Engineer: The target is UPF0251 protein SANA_04950, from Bacillota: MPRPRKHRRIGQGPRFGAFGPDGHPDVENVILQLEEMESLRLMDLEHLDQQACAERMGISRTTFQRIYKIARQKVAESIIEGKRLLIEEACSCPQCQEKRNKSTRL

The starting nanobody, numbered sequentially along its chain, is: QVKLEESGGGLVQAGGSLRLSCAASGRTDEIASMGWFRQTPGKERELVAAIYGFIDRTHYADSVKGRFTISRDNAKSTVYLQMNSLKPEDTAVYYCAARLLLSSDYYWGPGTQVTVSS

Structure prediction before any mutation:
């Protein structure tokens, strides 16, 4: 696998479309928008400061902070309340496909 | 406010191709994602294809995978839908849509008719 260039690392997207409790297919979903996922990647995996994250995403620092806050809240909700964290377009399992058809989103 | 204008619809024979265009203006730096929906009379709009602004990711409905390609010209804030191997069941009004950052609402274009004849 080629080593990502500086710009390409932010364009790869998620490897999997859903994360949730094993053996519990009927739990409620928490929808993680792609910009919310990207904010987590830049802050928590790439370890960039907020200004650098905002510049990378082409948005204001204030907008980045709001996106990142929402992203963290959704992850916490998924873990604490036992919900499926769904990044819809990446999941091909029957349950994800069925829910995607009913709540297809941009 | 965001304004979306579609073009490229029309009548085509089965097996043919069309290319739809959607030009966005206003607040384009705030667009998180764009896509194409289609609607036939008596049915709800269905997502056909989506392209996302922050990652290299596209999405296609199962019914169009391998036949349709969504792409974007970032310099012009224009999104395209290349529709190949068209079938009569692809006949619909096609709508461009955009979702803004920090919003769950969509802006919609007026729609363009695609008609695929046998």
């Amino acid at each position: 696998m080629p080593r990502p260039r500086k710009h390409r690392r932010i364009g790869q997207g998620p490897r999997f479309g859903a994360f949730g409790p094993d053996g519990h297919p009927d739990v409620e979903n928490v929808i993680l928008q792609l910009e919310e996922m990207e904010s987590l990647r830049l802050m928590d995996l790439e370890h960039l400061d907020q200004q650098a994250c905002a510049e990378r995403m082409g948005i204001s620092r204030t907008t980045f902070q709001r996106i990142y806050k929402i992203a963290r809240q959704k992850v916490a909700e998924s873990i604490i309340e036992g919900k499926r964290l769904l990044i819809e377009e990446a999941c091909s399992c029957p349950q994800c496909q069925e829910k995607r058809n009913k709540s297809t989103r941009l | 406010q965001v304004k979306l204008e579609e073009s490229g619809g029309g009548l085509v024979q089965a097996g043919g191709s069309l290319r739809l265009s959607c030009a966005a203006s206003g607040r384009t730096d705030e667009i998180a994602s764009m896509g194409w929906f289609r609607q036939t009379p008596g049915k709800e709009r269905e997502l056909v294809a989506a392209i996302y602004g922050f990652i290299d990711r596209t999405h296609y409905a199962d019914s169009v995978k391998g036949r349709f390609t969504i792409s974007r010209d970032n310099a012009k804030s224009t999104v395209y839908l290349q529709m190949n191997s068209l079938k009569p069941e692809d006949t619909a009004v096609y709508y461009c849509a955009a979702r803004l950052l920090l919003s769950s609402d969509y802006y919609w274009g007026p729609g363009t008719q695609v008609t695929v004849s046998s």

Analyst: Every structure and binding effect discussed here is a computed prediction, and none has been measured.

Engineer: What does Y52W do in the binder's CDR2?

Analyst: Its predicted effect is positive. Tyr52 lies against the target's Leu34 and Leu106. In a shifted pose, Trp52 keeps Leu34 and trades Leu106 for Glu88, Glu89 and Ala90, perhaps because the larger ring spans this surface better. This design becomes the parent.

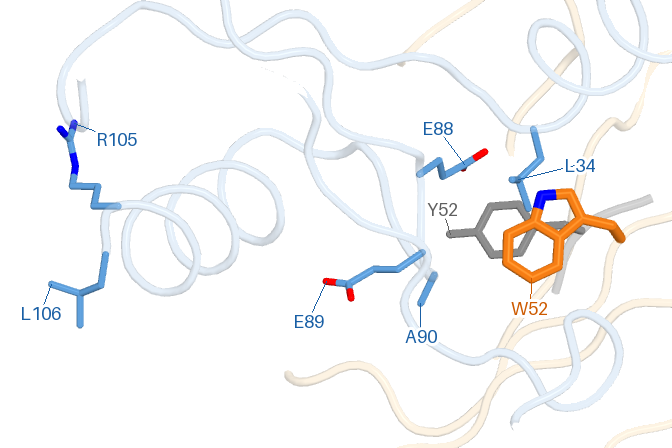
Y52W near target Leu34, Glu88, Glu89 and Ala90, with the old side chain gray, the new one orange and target residues blue. The close-ups each come from a single predicted structure, whose polar contacts are dashed; the discussion ignores those that don't recur across predictions.

Engineer: And L101F, in CDR3?

Analyst: The predicted effect is positive, so it carries forward. Leu101 touches only the target's Glu35, while Phe101 also reaches Ile59 and Ile67. The ring probably covers hydrophobic surface that leucine leaves open.

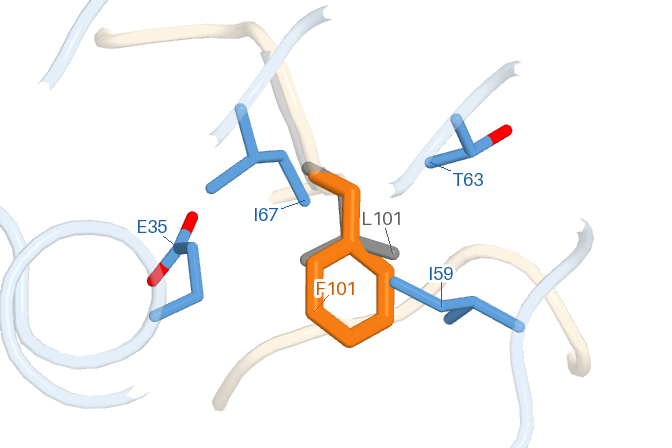
L101F with target Glu35, Ile59, Thr63 and Ile67.

Engineer: How does Y106V fare, further along CDR3?

Analyst: It has a strongly negative predicted effect. The parent's Tyr106 hydrogen-bonds to the target's Ser92 and rests against Cys93. Valine lacks both hydroxyl and reach, which may matter in this pose, and no reliable complex emerges.

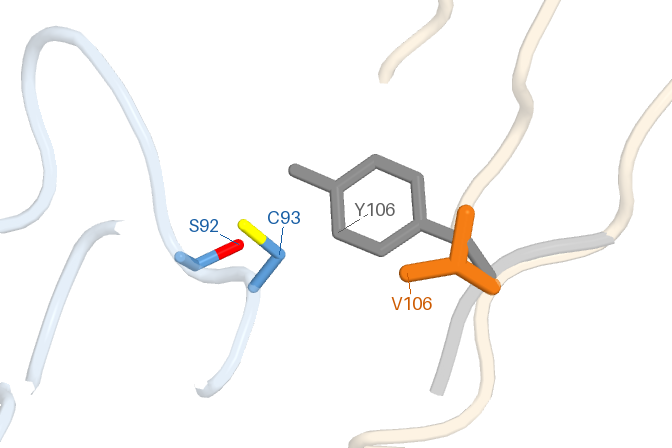
Y106V laid onto the parent's pose, beside target Ser92 and Cys93.

Engineer: What about F101Y?

Analyst: The prediction is strongly negative, with no dependable binding arrangement. Phe101 sits against the target's Glu35, Ile59 and Ile67, and an added hydroxyl could be crowded or poorly satisfied beside those isoleucines.

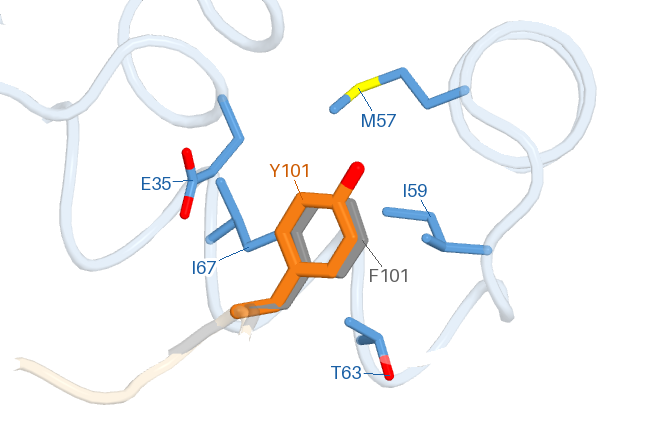
F101Y laid onto the parent's pose, near target Glu35, Ile59 and Ile67.

Engineer: What happens with S33D+R99H, in CDR1 and CDR3?

Analyst: Together they have a large negative predicted effect, and the binder's placement becomes uncertain. The parent's Ser33 grazes the target's Glu88, while Arg99 hydrogen-bonds to Gln33 and forms salt bridges with Glu35 and Glu88. Adding an acid and removing a positive charge plausibly suits this acidic patch poorly, though the mutations' shares can't be separated.

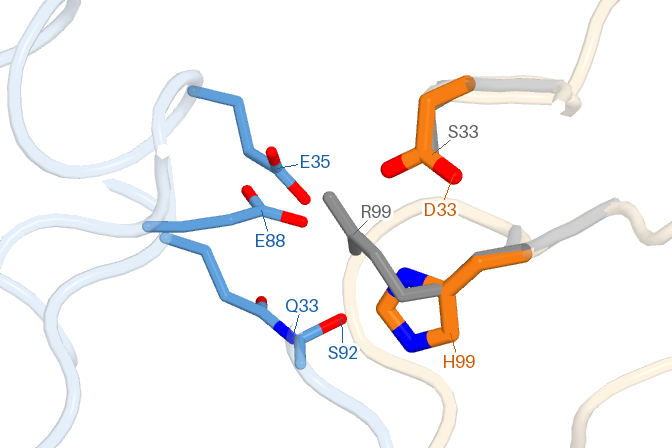
S33D+R99H laid onto the parent's pose, with target Gln33, Glu35 and Glu88.

Engineer: And S33H+Y106Q?

Analyst: This pair is strongly negative in the prediction. The pose shifts, and His33 and Gln106 both hydrogen-bond to the backbone of the target's terminal Leu106, with Gln106 also contacting Thr104 and Arg105. The old contacts with target Ser92 and Cys93 disappear, as does binder Arg99's bridge to Glu88. New hydrogen bonds evidently don't guarantee a better design.

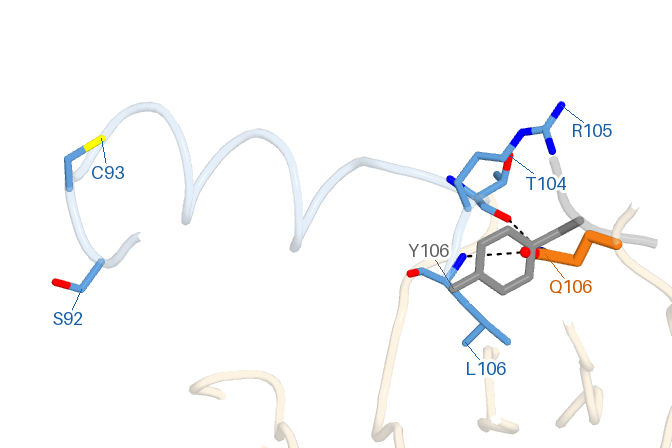
The Y106Q mutation with target Ser92, Cys93, Thr104, Arg105 and Leu106.

Engineer: What does R57F+Y106V give?

Analyst: A positive predicted effect, making it the new parent. In CDR2, Arg57 touches the target's Gly13 and forms a salt bridge with Glu89. Phe57 gives up the bridge but lies against Gly13, Pro14, Leu34 and Glu89. The pose moves, leaving Val106 just brushing target Thr104 and Leu106, and binder His59 gains contacts with the Glu89 backbone and Arg100. Since Y106V alone fares badly on the same parent, Phe57 appears to make the difference, perhaps through its nonpolar contacts, though R57F is never assessed alone.

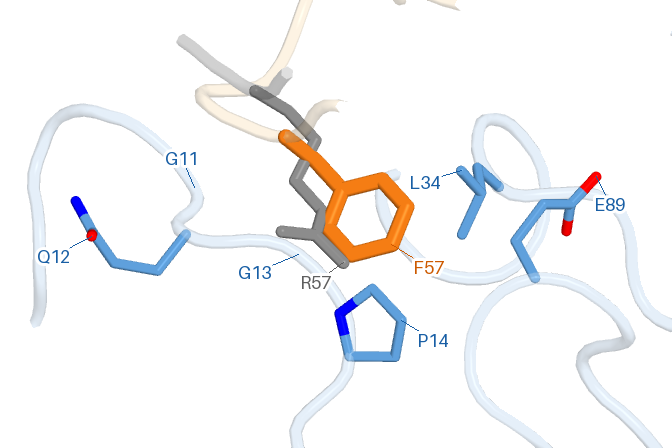
The R57F mutation with target Gly13, Pro14, Leu34 and Glu89.

Engineer: How about G35E, in CDR1?

Analyst: The predicted effect is negative. Gly35 only skims the target's Leu106, and Glu35 only skims Ser92. The pose shifts, separating binder Phe37 from Thr104, Phe57 from Glu89 and His59 from Arg100. A long, charged side chain may not fit here.

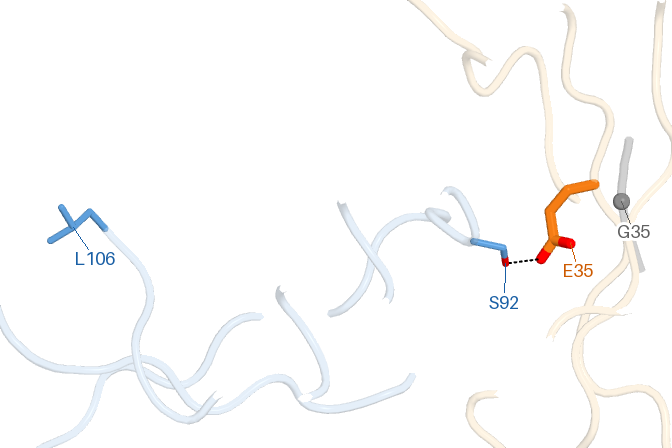
G35E with target Ser92 and Leu106.

Engineer: What comes of S33A+F54Q?

Analyst: The predicted effect is large and negative. Ala33 still touches the target's Leu106 but lacks Ser33's hydrogen bond to its backbone. In CDR2, Phe54 contacts target Leu34, Glu35, Glu38 and Met57, whereas Gln54 keeps only Met57. Either loss could contribute.

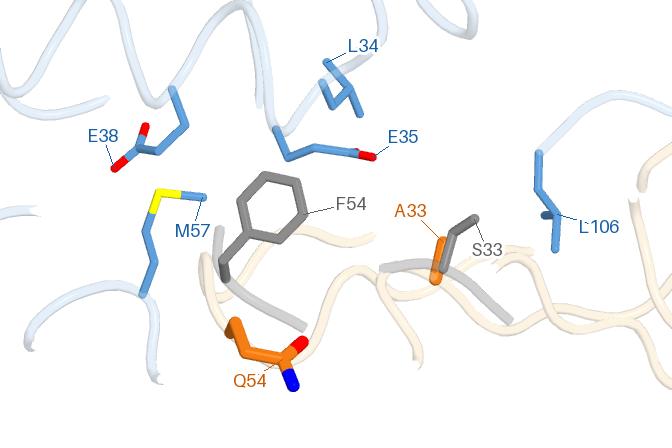
S33A+F54Q with target Leu34, Glu35, Glu38, Met57 and Leu106.

Engineer: And L102I, in CDR3?

Analyst: It comes out negative in the prediction. Both side chains meet the target's Thr63, Arg66 and Ile67, so the local contacts don't explain it. Framework Trp108 does lose target Thr104, and branching closer to the backbone might alter how the loop sits.

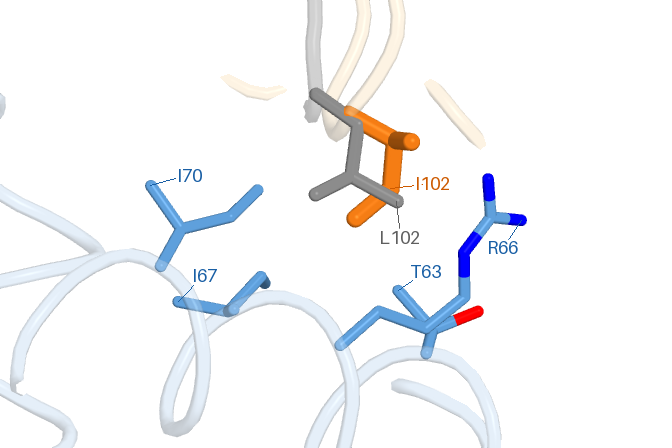
L102I with target Thr63, Arg66, Ile67 and Ile70.

Engineer: What does R99A do?

Analyst: Its predicted effect is negative. In this parent, Arg99 forms a salt bridge with the target's Glu35 and hydrogen-bonds to the Leu106 backbone. Ala99 touches Arg105 and Leu106 but makes neither bond. Binder Leu100 gains a backbone hydrogen bond with Arg105, which apparently doesn't make up for the arginine.

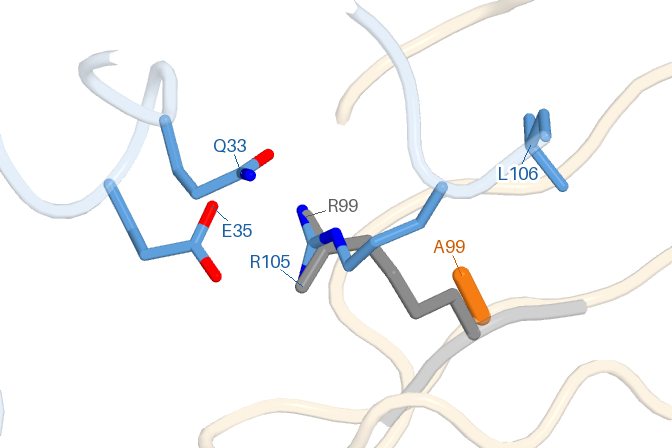
R99A with target Gln33, Glu35, Arg105 and Leu106.

Engineer: How does V106A compare with the parent?

Analyst: The predicted change is negative. Val106's light touch on the target's Thr104 and Leu106 gives way to no stable contact. Elsewhere, binder His59 loses Arg100 and Asp62 loses its hydrogen bond to Gln97, although Arg99 regains Glu88. Valine may help position the target's tail despite touching it so little.

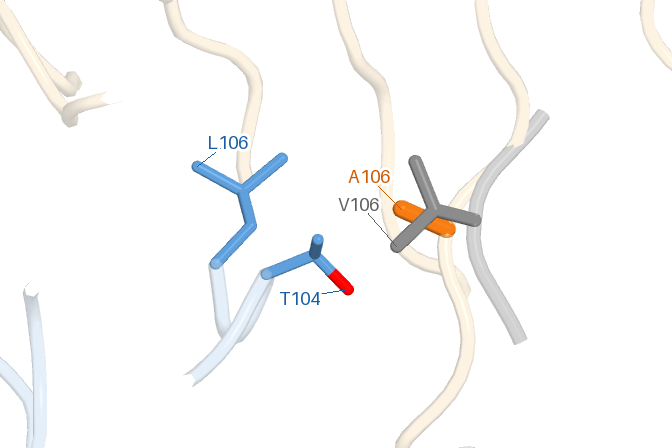
V106A with target Thr104 and Leu106.

Engineer: What about F57W?

Analyst: The prediction shows a negative effect. Trp57 retains the target's Gly13, Leu34 and Glu89 but misses Pro14. Its neighbours suffer too: binder Ile55 loses Leu34, and Asp56 and His59 lose hydrogen bonds to the backbone of Gly11 and Glu89, respectively. The bigger ring seems to displace CDR2.

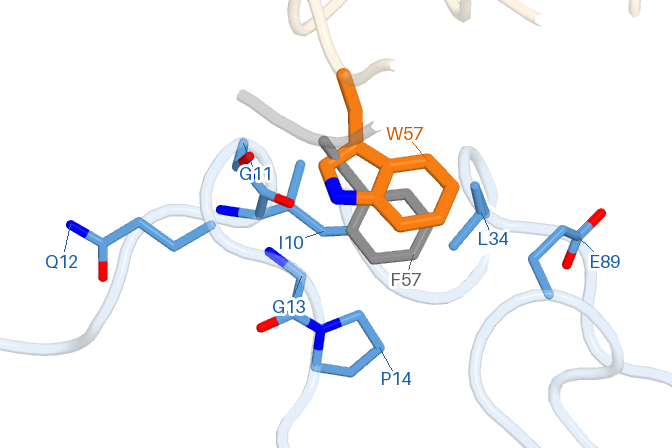
F57W with target Gly11, Gly13, Pro14, Leu34 and Glu89.

Engineer: And F101P?

Analyst: The predicted effect is strongly negative, and no trustworthy pose results. Proline is unlikely to match Phe101's reach across the target's Glu35, Ile59 and Ile67, and its constrained backbone could distort CDR3.

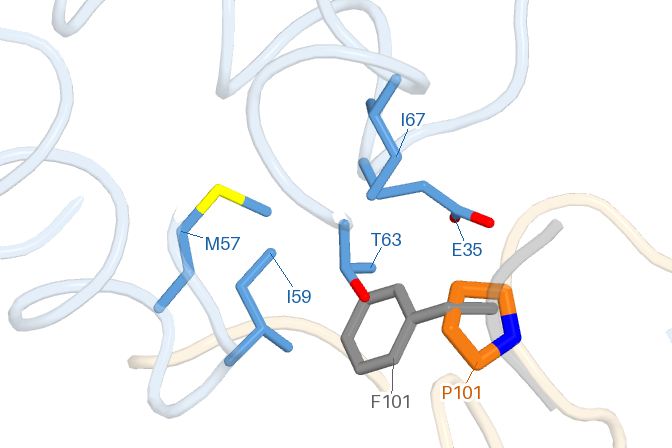
F101P laid onto the parent's pose, near target Glu35, Ile59 and Ile67.

Engineer: How does S33Y turn out?

Analyst: Negative, by the prediction. Tyr33 touches the target's Glu88 and Leu106 but forfeits serine's hydrogen bond to the Leu106 backbone. Binder Arg99 gains Gln33 and Glu88, while His59 and Asp62 lose their hydrogen bonds to Glu89 and Gln97. A small polar residue probably fits better here.

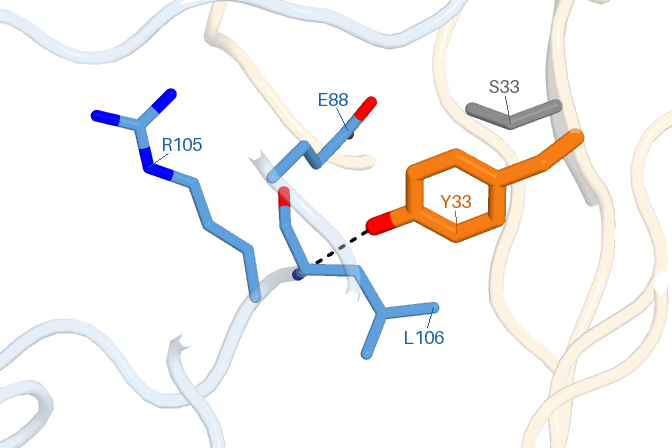
S33Y with target Glu88, Arg105 and Leu106.

Engineer: What is the effect of F54L?

Analyst: It is predicted to be strongly negative. Leu54 keeps the target's Met57 but loses Leu34, Glu35 and Glu38, just as Gln54 does, and binder His59 and Asp62 come away from Glu89 and Gln97. This isolates position 54 and suggests that it needs the ring's breadth as well as hydrophobicity.

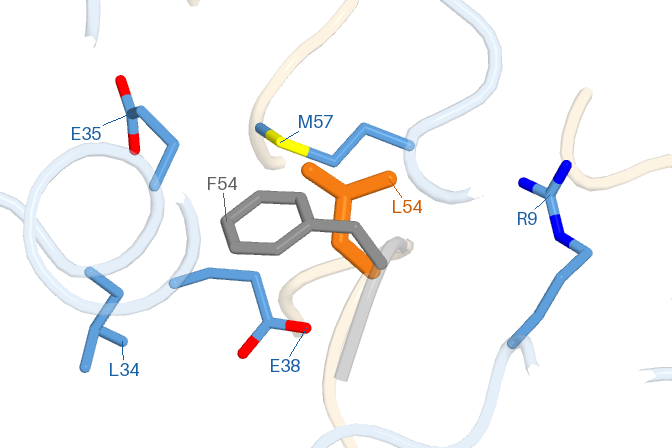
F54L with target Leu34, Glu35, Glu38 and Met57.

Engineer: And W52Y+F57Y?

Analyst: The pair has a negative predicted effect. Tyr52 keeps the target's Leu34 and Glu89, and Tyr57 keeps those along with Gly13 and Pro14. Each adds a hydrogen bond to Glu89, Tyr57's going to the backbone, while binder His59 stops resting against that residue. The contacts don't clearly explain the decline, and neither mutation can be singled out.

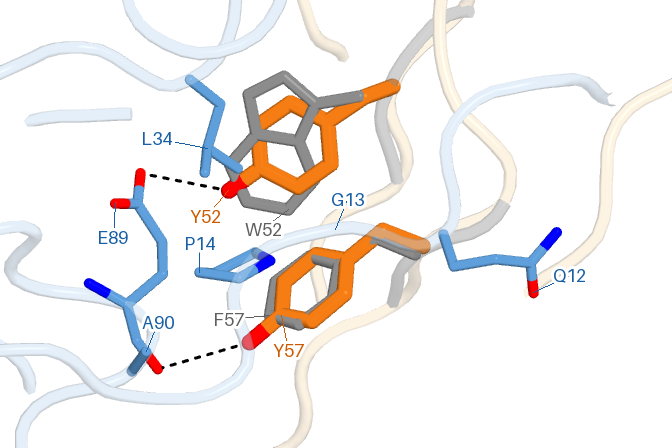
W52Y+F57Y with target Gly13, Pro14, Leu34 and Glu89.

Engineer: Which design is best overall?

Analyst: The one carrying Y52W+R57F+L101F+Y106V. Its modelled interface is confident, and the predicted effect relative to the start is strongly positive.

Its sequence is: QVKLEESGGGLVQAGGSLRLSCAASGRTDEIASMGWFRQTPGKERELVAAIWGFIDFTHYADSVKGRFTISRDNAKSTVYLQMNSLKPEDTAVYYCAARLFLSSDVYWGPGTQVTVSS

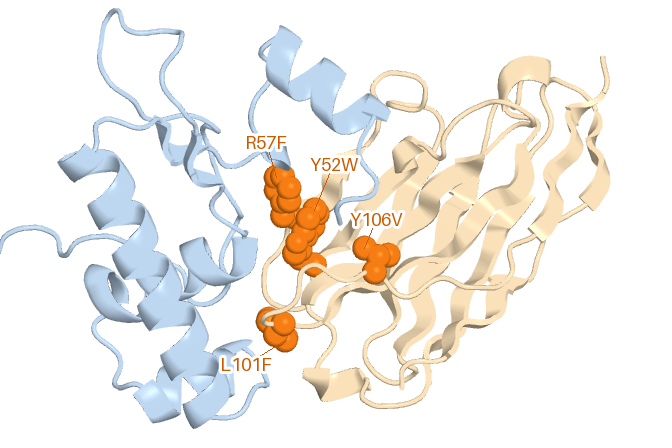
The whole final complex, with the target pale blue, the binder pale orange and side chains that differ from the start as orange spheres.

Engineer: What does this target want from a binder?

Analyst: The predictions favor an aromatic CDR2 gathered around the target's Leu34. Binder Trp52 also meets Glu89, Phe54 spans Glu35, Glu38 and Met57, and Phe57 extends to Gly13 and Pro14. In CDR3, they favor Phe101 against target Ile59 and Ile67, Leu102 against Thr63, Arg66 and Ile67, and a positive Arg99 paired with Glu35.

Near the target's tail, the binder does best with Ser33 hydrogen-bonding to the Leu106 backbone and with glycine at 35. Valine at binder position 106 beats alanine, but is favored only in the company of Phe57.

The predictions argue against shrinking Phe54, enlarging Phe57, putting tyrosine or proline at 101, swapping Leu102 for isoleucine, removing Arg99's charge, or adding bulk or acids at 33 and 35. Overall, they favor well-fitted rings that preserve neighbouring contacts over extra hydrogen bonds.